The target is a glycosyl transferase 64 domain-containing protein from Bilateria, and the chain used here may be a single domain of it.

Target sequence: MIACVYTSRVWRESRDQIVGFPGRFHAWDSTHQAWLYNSNYSCELSMVLTGAAFFHKYYGYLYSYVMPRAIRDLVDEYTNCEDIAMNFLVSHITRKPPIKVTSRWTFRCPGCPQALSHDESHFRERHKCINFFVRVYGYMPLVYTQFRADSVLFKTRLPHDKTKCFKFI

The site is a mostly helical surface bordered by loops. The binder, a 65-residue minibinder, meets it with two helices and the loop between them.

Starting binder sequence: GYTPEEEREIDEELEDDLEMIKMMIRRLRRGPMNPELKRRFLRELYRKRDEILEELRRRRARRAQ

The predicted pose of the binder on its target:
């Protein structure tokens, strides 16, 4: 409950950006000269999943009615990559990264979808999606960031094997 | 009909939408993108901008009567 309110409050201050959790990033594979989708823990992010994200309705409109059909057809065929496509669209228009929210309560938002991870079964598709979207756009629109919106009411102790990624805003 | 508060909320939403569309147009005009995709997005955004402007005009004219 508080996590949904907090995420919405963050979004109201940055309405042109996509705001959500969890974060993901893209990486360049110089051996194969291609982009890779990456869901490993990292201080870098360039995308947020859309299952628990806020973004302006006109990005939804542009996605649904204006984007080239080839993008939507690939998303529909794979039943995958809609979140990547939305992050491409928003970052393309804004030239800004997404805003990741870090809050203890993001796991307790009763009205937010609970993502069941099938990332391994879909990773090959996601790599293909990123590279296809780059072809359609003609460049890579995603933008990296290390900044997060942190709740002042939340502190989390990380496992020993994870790096802290705090930047004050 | 709508209450006065609901009418005000509708106007505020339309104005917020207009500002968002103006931002999108501004950034797309100046940004990198293949020319065909740029024209496709801009055409539709201009159409939506004009729809919102016309709706705001109609609503203001109705209140003036």
């Amino acid at each position: 409950m508080i996590a949904c309110v907090y995420t919405s409050r963050v979004w109201r201050e940055s309405r042109d950006q996509i705001v959500g959790f969890p974060g993901r990033f893209h990486a360049w594979d110089s051996t194969h000269q291609a982009w890779l989708y990456n869901s490993n823990y990292s201080c870098e992010l360039s995308m947020v999943l859309t299952g628990a994200a806020f973004f302006h309705k006109y990005y939804g409109y542009l996605y649904s009615y204006v984007m080239p059909r080839a993008i939507r057809d690939l998303v529909d065929e794979y039943t995958n990559c809609e979140d990547i496509a939305m992050n491409f669209l928003v970052s393309h228009i804004t030239r800004k990264p997404p805003i990741k929210v870090t809050s203890r309560w993001t796991f307790r938002c009763p009205g937010c979808p609970q993502a069941l991870s099938h990332d391994e079964s879909h990773f090959r598709e996601r790599h293909k999606c990123i590279n296809f979207f780059v072809r359609v756009y003609g460049y890579m629109p995603l933008v990296y960031t290390q900044f997060r919106a942190d709740s002042v009411l939340f502190k989390t102790r990380l496992p020993h094997d994870k790096t802290k990624c705090f930047k004050f805003i | 009909g709508y209450t006065p508060e609901e009418e005000r909320e509708i106007d505020e939403e339309l104005e917020d939408d207009l500002e968002m569309i103006k931002m999108m147009i501004r950034r797309l005009r100046r940004g990198p993108m293949n020319p065909e995709l740029k024209r496709r997005f801009l055409r539709e955004l201009y159409r939506k901008r004009d729809e919102i402007l016309e709706e705001l005009r109609r609503r203001r004219a109705r209140r003036a009567q």

Nothing here is measured in a laboratory: both the structures and the effect of each substitution are computed predictions.

The target offers a largely nonpolar patch made of Tyr58, Tyr59, Leu62, Val66, Met67, Leu89 and Ile93, along with charged residues such as Arg15, Asp16, Lys57 and Arg95. The binder's first helix lays Met20, Ile21, Met24 and Leu28 against the site, while its Glu13 and Asp17 form salt bridges with target Lys57. The loop reaches toward target Tyr137 and Tyr139, and the second helix contributes Leu37, Phe41 and Leu45, among others. Each variant is made from the best design so far, called the working design, and is compared with it.

The substitution I52V leaves predicted binding about the same. Binder Ile52, in the second helix, rests against target Tyr58, and valine, one carbon smaller, hardly reaches that ring. Elsewhere, binder Asp16 gains a hydrogen bond to target His56, and binder Phe41 loses contact with target Leu62. The packing at position 52 seems to count for little, and the working design keeps isoleucine.

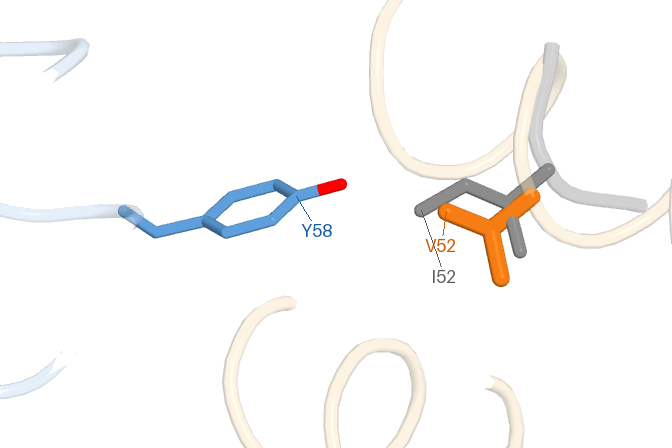
I52V beside target Tyr58, with the old side chain in gray, the new one in orange and the target in blue. The close-ups each come from a single predicted structure, whose polar contacts are dashed; some don't hold up in repeat predictions, and the text doesn't count them.

With R27W, in the first helix, the predicted effect is negative. Binder Arg27 forms a salt bridge with target Asp16, lies against Ile93 and Thr94, and hydrogen bonds to the Thr94 backbone, though it also sits near the target's positive Lys96. The variant cannot be placed reliably, so its contacts are unknown. A rigid, neutral ring is plausibly a poor replacement for a flexible side chain that supplies both charge and hydrogen bonds.

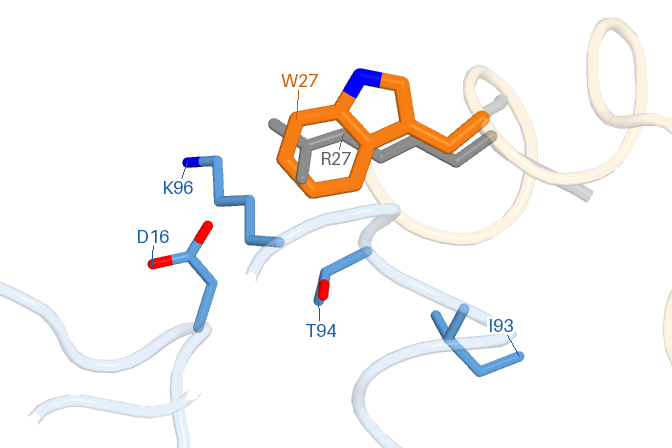
R27W with target Asp16, Ile93, Thr94 and Lys96.

M24S brings a predicted loss. From the first helix, binder Met24 reaches among target Tyr58, Tyr59 and Ile93, where a long, pliable, nonpolar chain can adapt to aromatic and branched neighbors. No dependable arrangement emerges for the serine variant. Serine is short and polar, so it probably leaves this hydrophobic space unfilled.

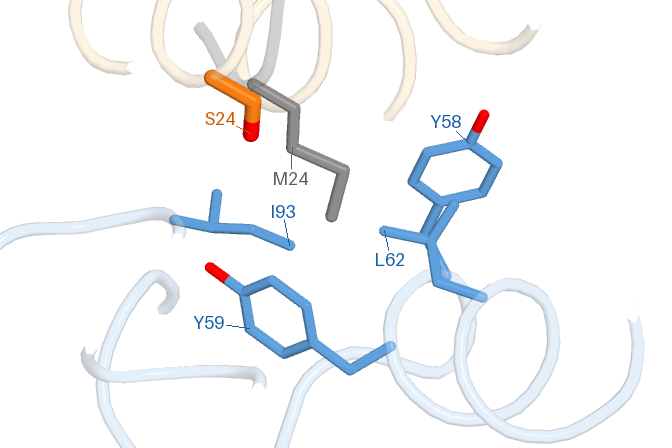
M24S among target Tyr58, Tyr59, Leu62 and Ile93.

For R40N, in the second helix, the predicted effect is neutral. Binder Arg40 leans on target Val66 and hydrogen bonds to the backbone of Val66 and Met67, whereas asparagine only grazes Val66. Binder Arg27 also loses its packing with target Ile93, and binder Asn34 its bond to target Val136. The arginine's hydrogen bonds apparently add little, perhaps because water can satisfy the same groups. With no gain, Arg40 stays.

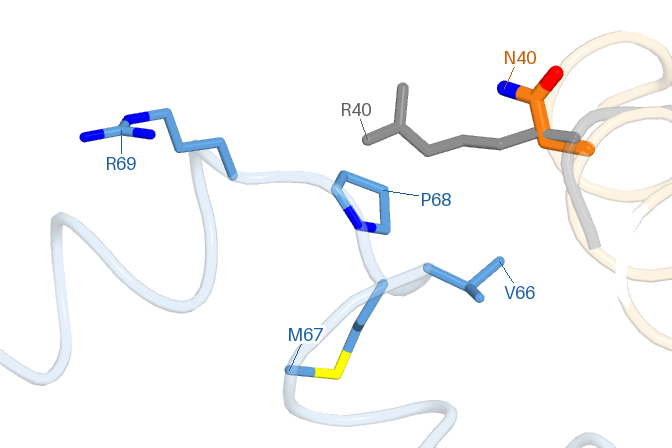
R40N near target Val66, Met67, Pro68 and Arg69.

Predicted binding is weaker with L28W. Binder Leu28, near the end of the first helix, fits against target His92 and Ile93. The tryptophan variant's position on the target is uncertain, but a reasonable inference is that the double ring is too bulky for the space leucine occupies.

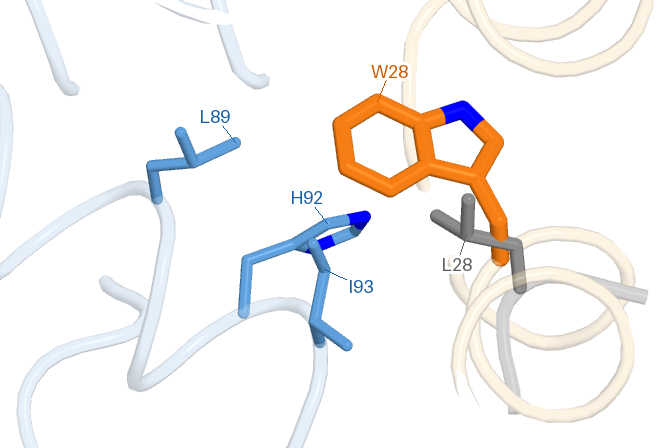
L28W with target Leu89, His92 and Ile93.

E44L, in the second helix, has a negative predicted effect. Binder Glu44 hydrogen bonds to target Tyr61 and touches Val66. Leucine trades that bond for nonpolar contact with target Tyr61, Leu62 and Val66. Binder Arg47 loses its own bond to Tyr61, while binder Asn34 gains a backbone bond to target Tyr137. The contacts do not clearly explain the result, but they show that added hydrophobic packing need not improve a design.

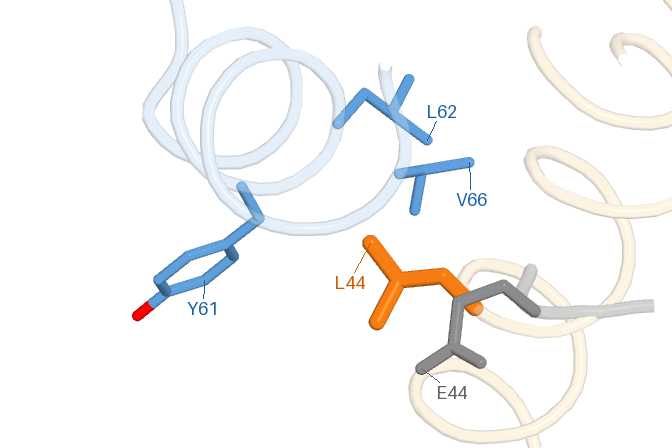
E44L beside target Tyr61, Leu62 and Val66.

The variant L28R gives a predicted loss. Leucine's contact with target His92 and Ile93 is again at stake, and again the new complex is too uncertain to read. Arginine would bring a positive charge to a partly nonpolar spot near target Arg95. Taken with L28W, this suggests that the position suits a hydrophobic side chain of moderate size.

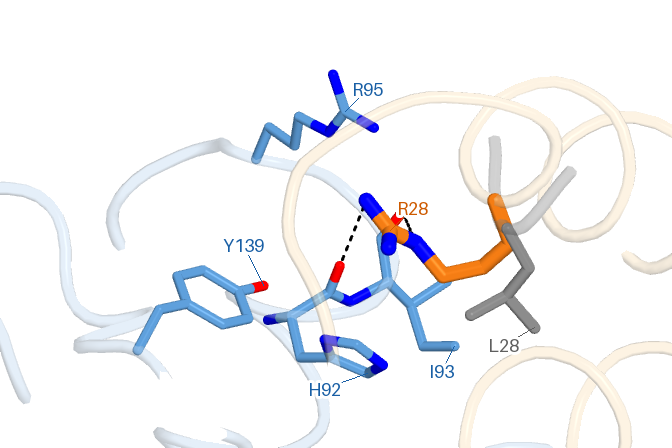
L28R with target His92, Ile93, Arg95 and Tyr139.

With M23W, predicted binding is stronger. Binder Met23, in the first helix, touches only target Asp16, while tryptophan keeps that contact and extends over Ile93 and Thr94. Its neighbors adjust: binder Met20 exchanges target Arg15 for Tyr59, and binder Arg27 bonds to the Ile93 backbone while coming close to the target's positive Arg95. Binder Asp16 loses its salt bridge to target Arg15, and binder Met24 its contact with Ile93. The broad indole ring likely covers enough surface to outweigh these costs. M23W enters the working design.

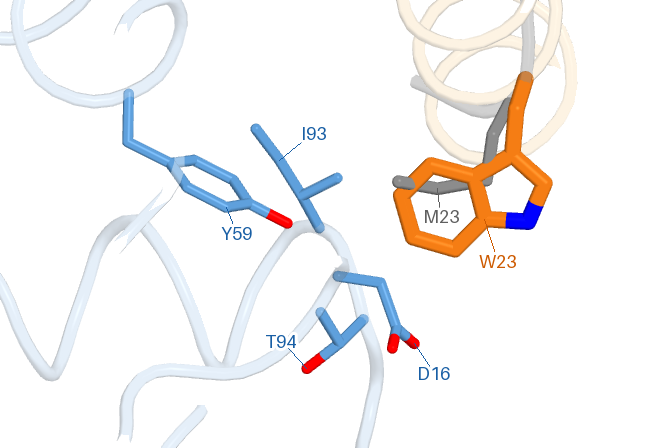
M23W with target Asp16, Tyr59, Ile93 and Thr94.

The predicted effect of F41Y is negative. Binder Phe41, in the second helix, sits against target Val66, Met67 and Leu89, all nonpolar. Tyrosine adds only a hydroxyl, yet the variant has no trustworthy placement. That group may be costly to accommodate in close, hydrophobic surroundings.

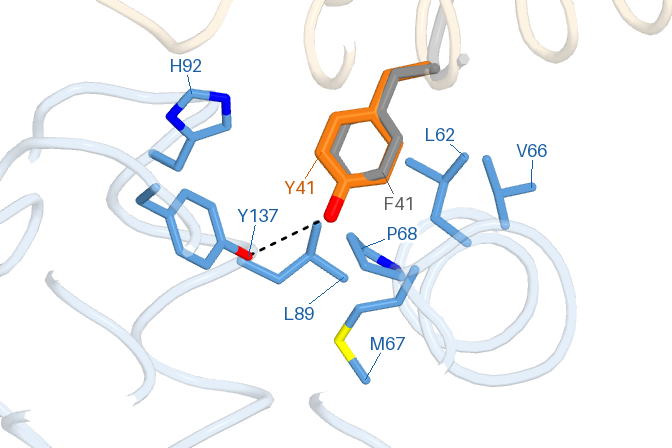
F41Y among target residues including Val66, Met67, Leu89 and Tyr137.

N34G, in the loop, makes predicted binding weaker. In the working design, the backbone of binder Asn34 hydrogen bonds to the backbone of target Tyr137, but glycine scarcely meets that residue. Glycine has the atoms to make the same bond, so the cause is probably indirect: its extra freedom may loosen the loop shape that presents the backbone to the target.

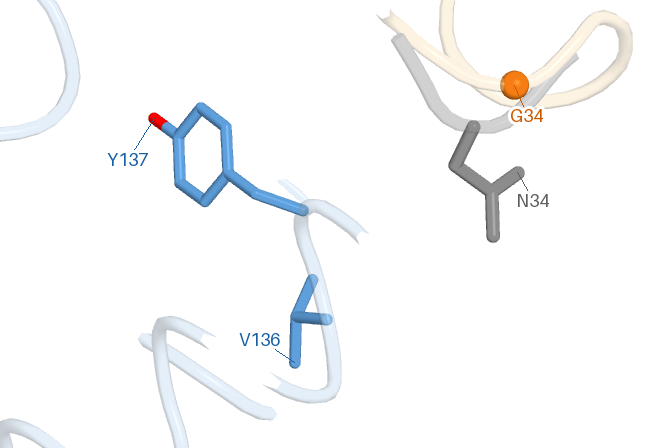
N34G beside target Val136 and Tyr137.

L37T produces a large predicted loss. Binder Leu37, early in the second helix, nestles against the rings of target Pro68 and Tyr137. With threonine, how the binder sits is unresolved. Threonine is shorter, more polar and less suited to helices, so it may both remove the packing and unsettle the start of the helix.

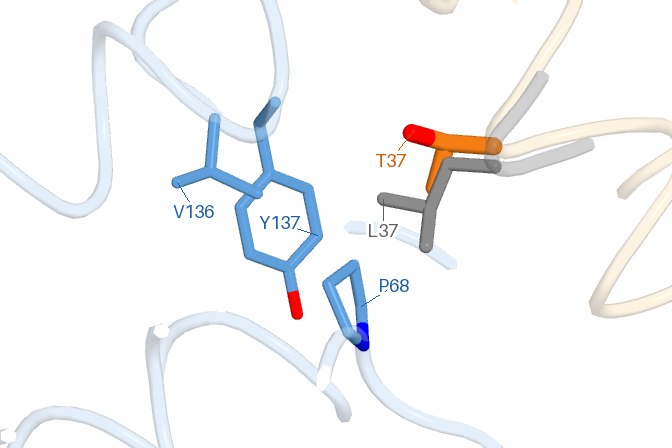
L37T with target Pro68, Val136 and Tyr137.

M20F yields a predicted gain. Binder Met20, in the first helix, contacts target Asp16, His56 and Tyr59. Phenylalanine retains these and adds Tyr58, and binder Met24 recovers its contact with target Ile93. A flat, rigid ring seems to match this aromatic part of the site better than a flexible chain does. The working design now carries M20F/M23W.

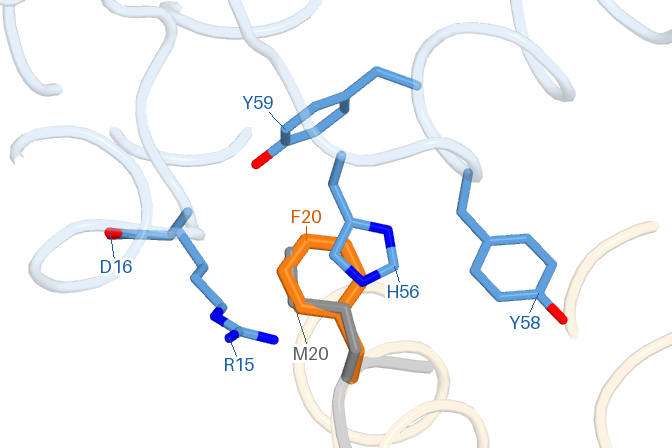
M20F with target Arg15, Asp16, His56, Tyr58 and Tyr59.

For E44G, the predicted effect is positive. Binder Glu44 hydrogen bonds to target Tyr61 and lies against Tyr61 and Val66, whereas glycine bonds to Tyr61 through its backbone. Binder Met24 now reaches target Leu62, and binder Ile52 meets target Tyr58. Binder Arg47 loses its bond to Tyr61, as it does in E44L, so that loss cannot explain the opposite outcomes. Glycine usually destabilizes a helix, but here removing the side chain may let the binder settle closer than glutamate or leucine allows. The working design becomes M20F/M23W/E44G.

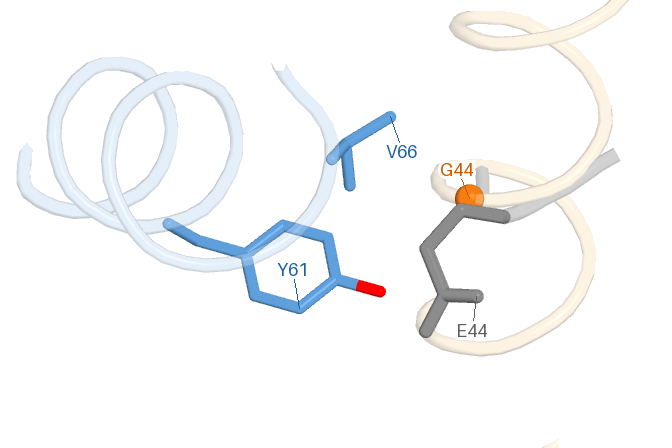
E44G beside target Tyr61 and Val66.

F41Y, made on this updated working design, again leaves predicted binding weaker. This time the contacts can be read: tyrosine keeps phenylalanine's packing with target Val66, Met67 and Leu89, and also touches and hydrogen bonds to Tyr137. However, binder Phe20 parts from target Tyr58, and binder Met24 from target Leu62. Making room for the hydroxyl appears to disturb the fit of the first helix by more than the new bond repays.

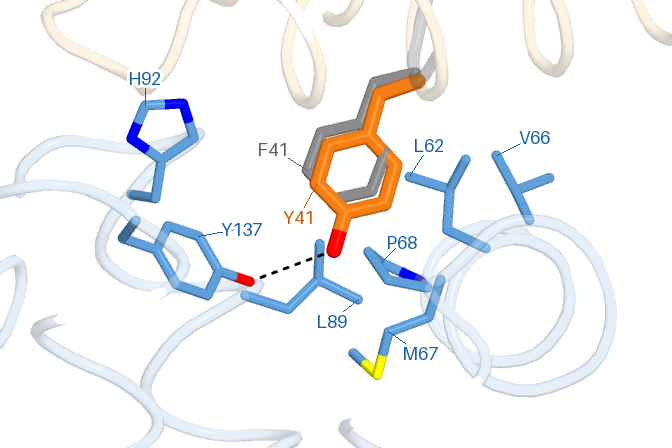
F41Y with target residues including Leu62, Val66, Met67, Leu89 and Tyr137.

K48M, in the second helix, results in a predicted loss. Lysine and methionine both lie along target Tyr58 and Tyr61, so the visible differences are elsewhere. Binder Gly44 loses its backbone bond to Tyr61, binder Met24 its contact with target Leu62, and binder Arg27 its packing with target Arg95. Lysine, whose charged tip can interact favorably with aromatic rings, may help seat the binder in a way methionine does not.

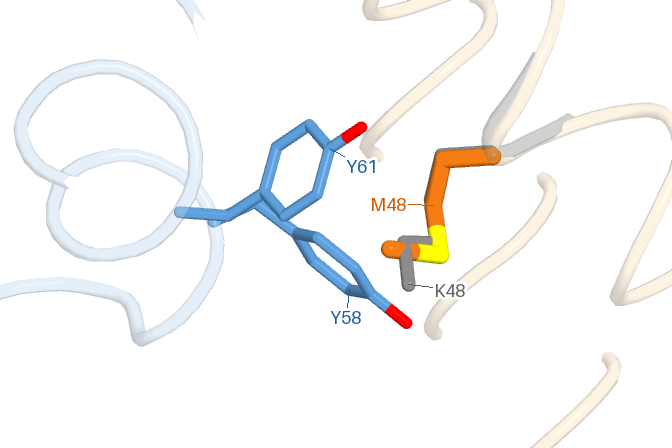
K48M beside target Tyr58 and Tyr61.

G31Y, in the loop, has a negative predicted effect. Binder Gly31 only brushes target Arg95, while tyrosine rests against it. Binder Arg27 shifts its packing from target Ile93 to Thr94, and binder Arg40 picks up target Met67. Meanwhile, binder Trp23 loses Ile93 and binder Met24 loses target Tyr58. The new contact at the edge may come at the expense of more valuable packing in the center.

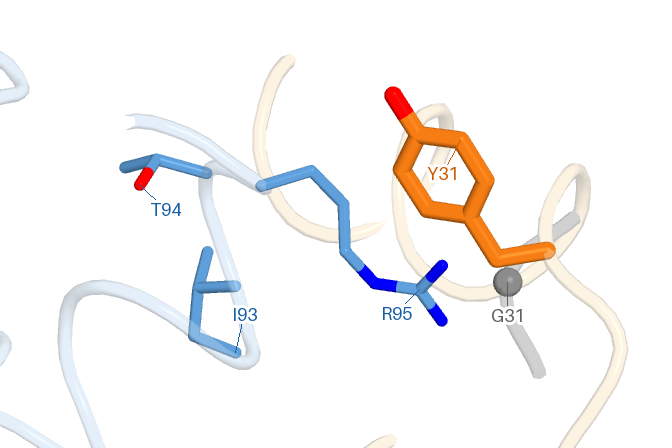
G31Y near target Ile93, Thr94 and Arg95.

The best design overall is M20F/M23W/E44G. Its predicted binding is far stronger than that of the starting design, and its interface is modelled with confidence.

Final binder sequence: GYTPEEEREIDEELEDDLEFIKWMIRRLRRGPMNPELKRRFLRGLYRKRDEILEELRRRRARRAQ

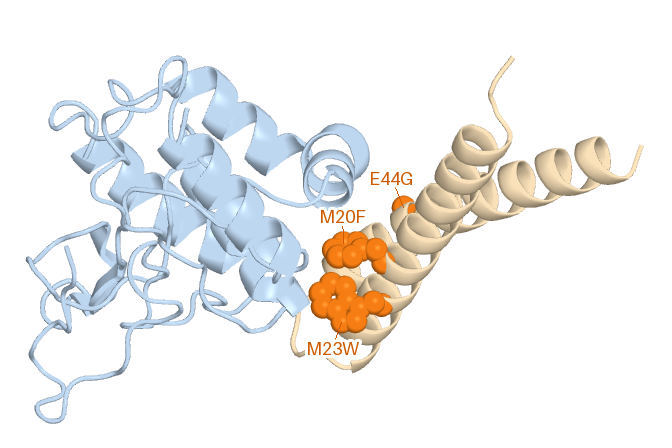
The whole final complex, with the target in pale blue, the binder in pale orange and the M20F/M23W/E44G positions as orange spheres.

The predictions favor a binder that covers this target's nonpolar patch with closely fitted side chains. On the first helix, that means aromatic rings at positions 20 and 23, with phenylalanine against target His56, Tyr58 and Tyr59 and tryptophan across target Asp16, Ile93 and Thr94. It also means a long nonpolar chain at 24 and a medium one at 28. On the second helix, the predictions favor leucine at 37 against target Pro68 and Tyr137, phenylalanine at 41 against target Val66, Met67 and Leu89, glycine at 44 beside target Tyr61, and lysine at 48. Polar support comes from binder Arg27 and Asn34, which both bond to the target's backbone. Binder Asp17 keeps its salt bridge to target Lys57, though no variant tests it, and positions 40 and 52 tolerate the smaller residues tried.

The predictions disfavor small polar residues at binder positions 24 and 37, tryptophan at 27, extra bulk or positive charge at 28, a hydroxyl on the ring at 41, leucine at 44 and methionine at 48. In the loop, they argue against tyrosine at 31 and glycine at 34. Throughout, a new contact is best judged together with what it does to the packing across the rest of the interface.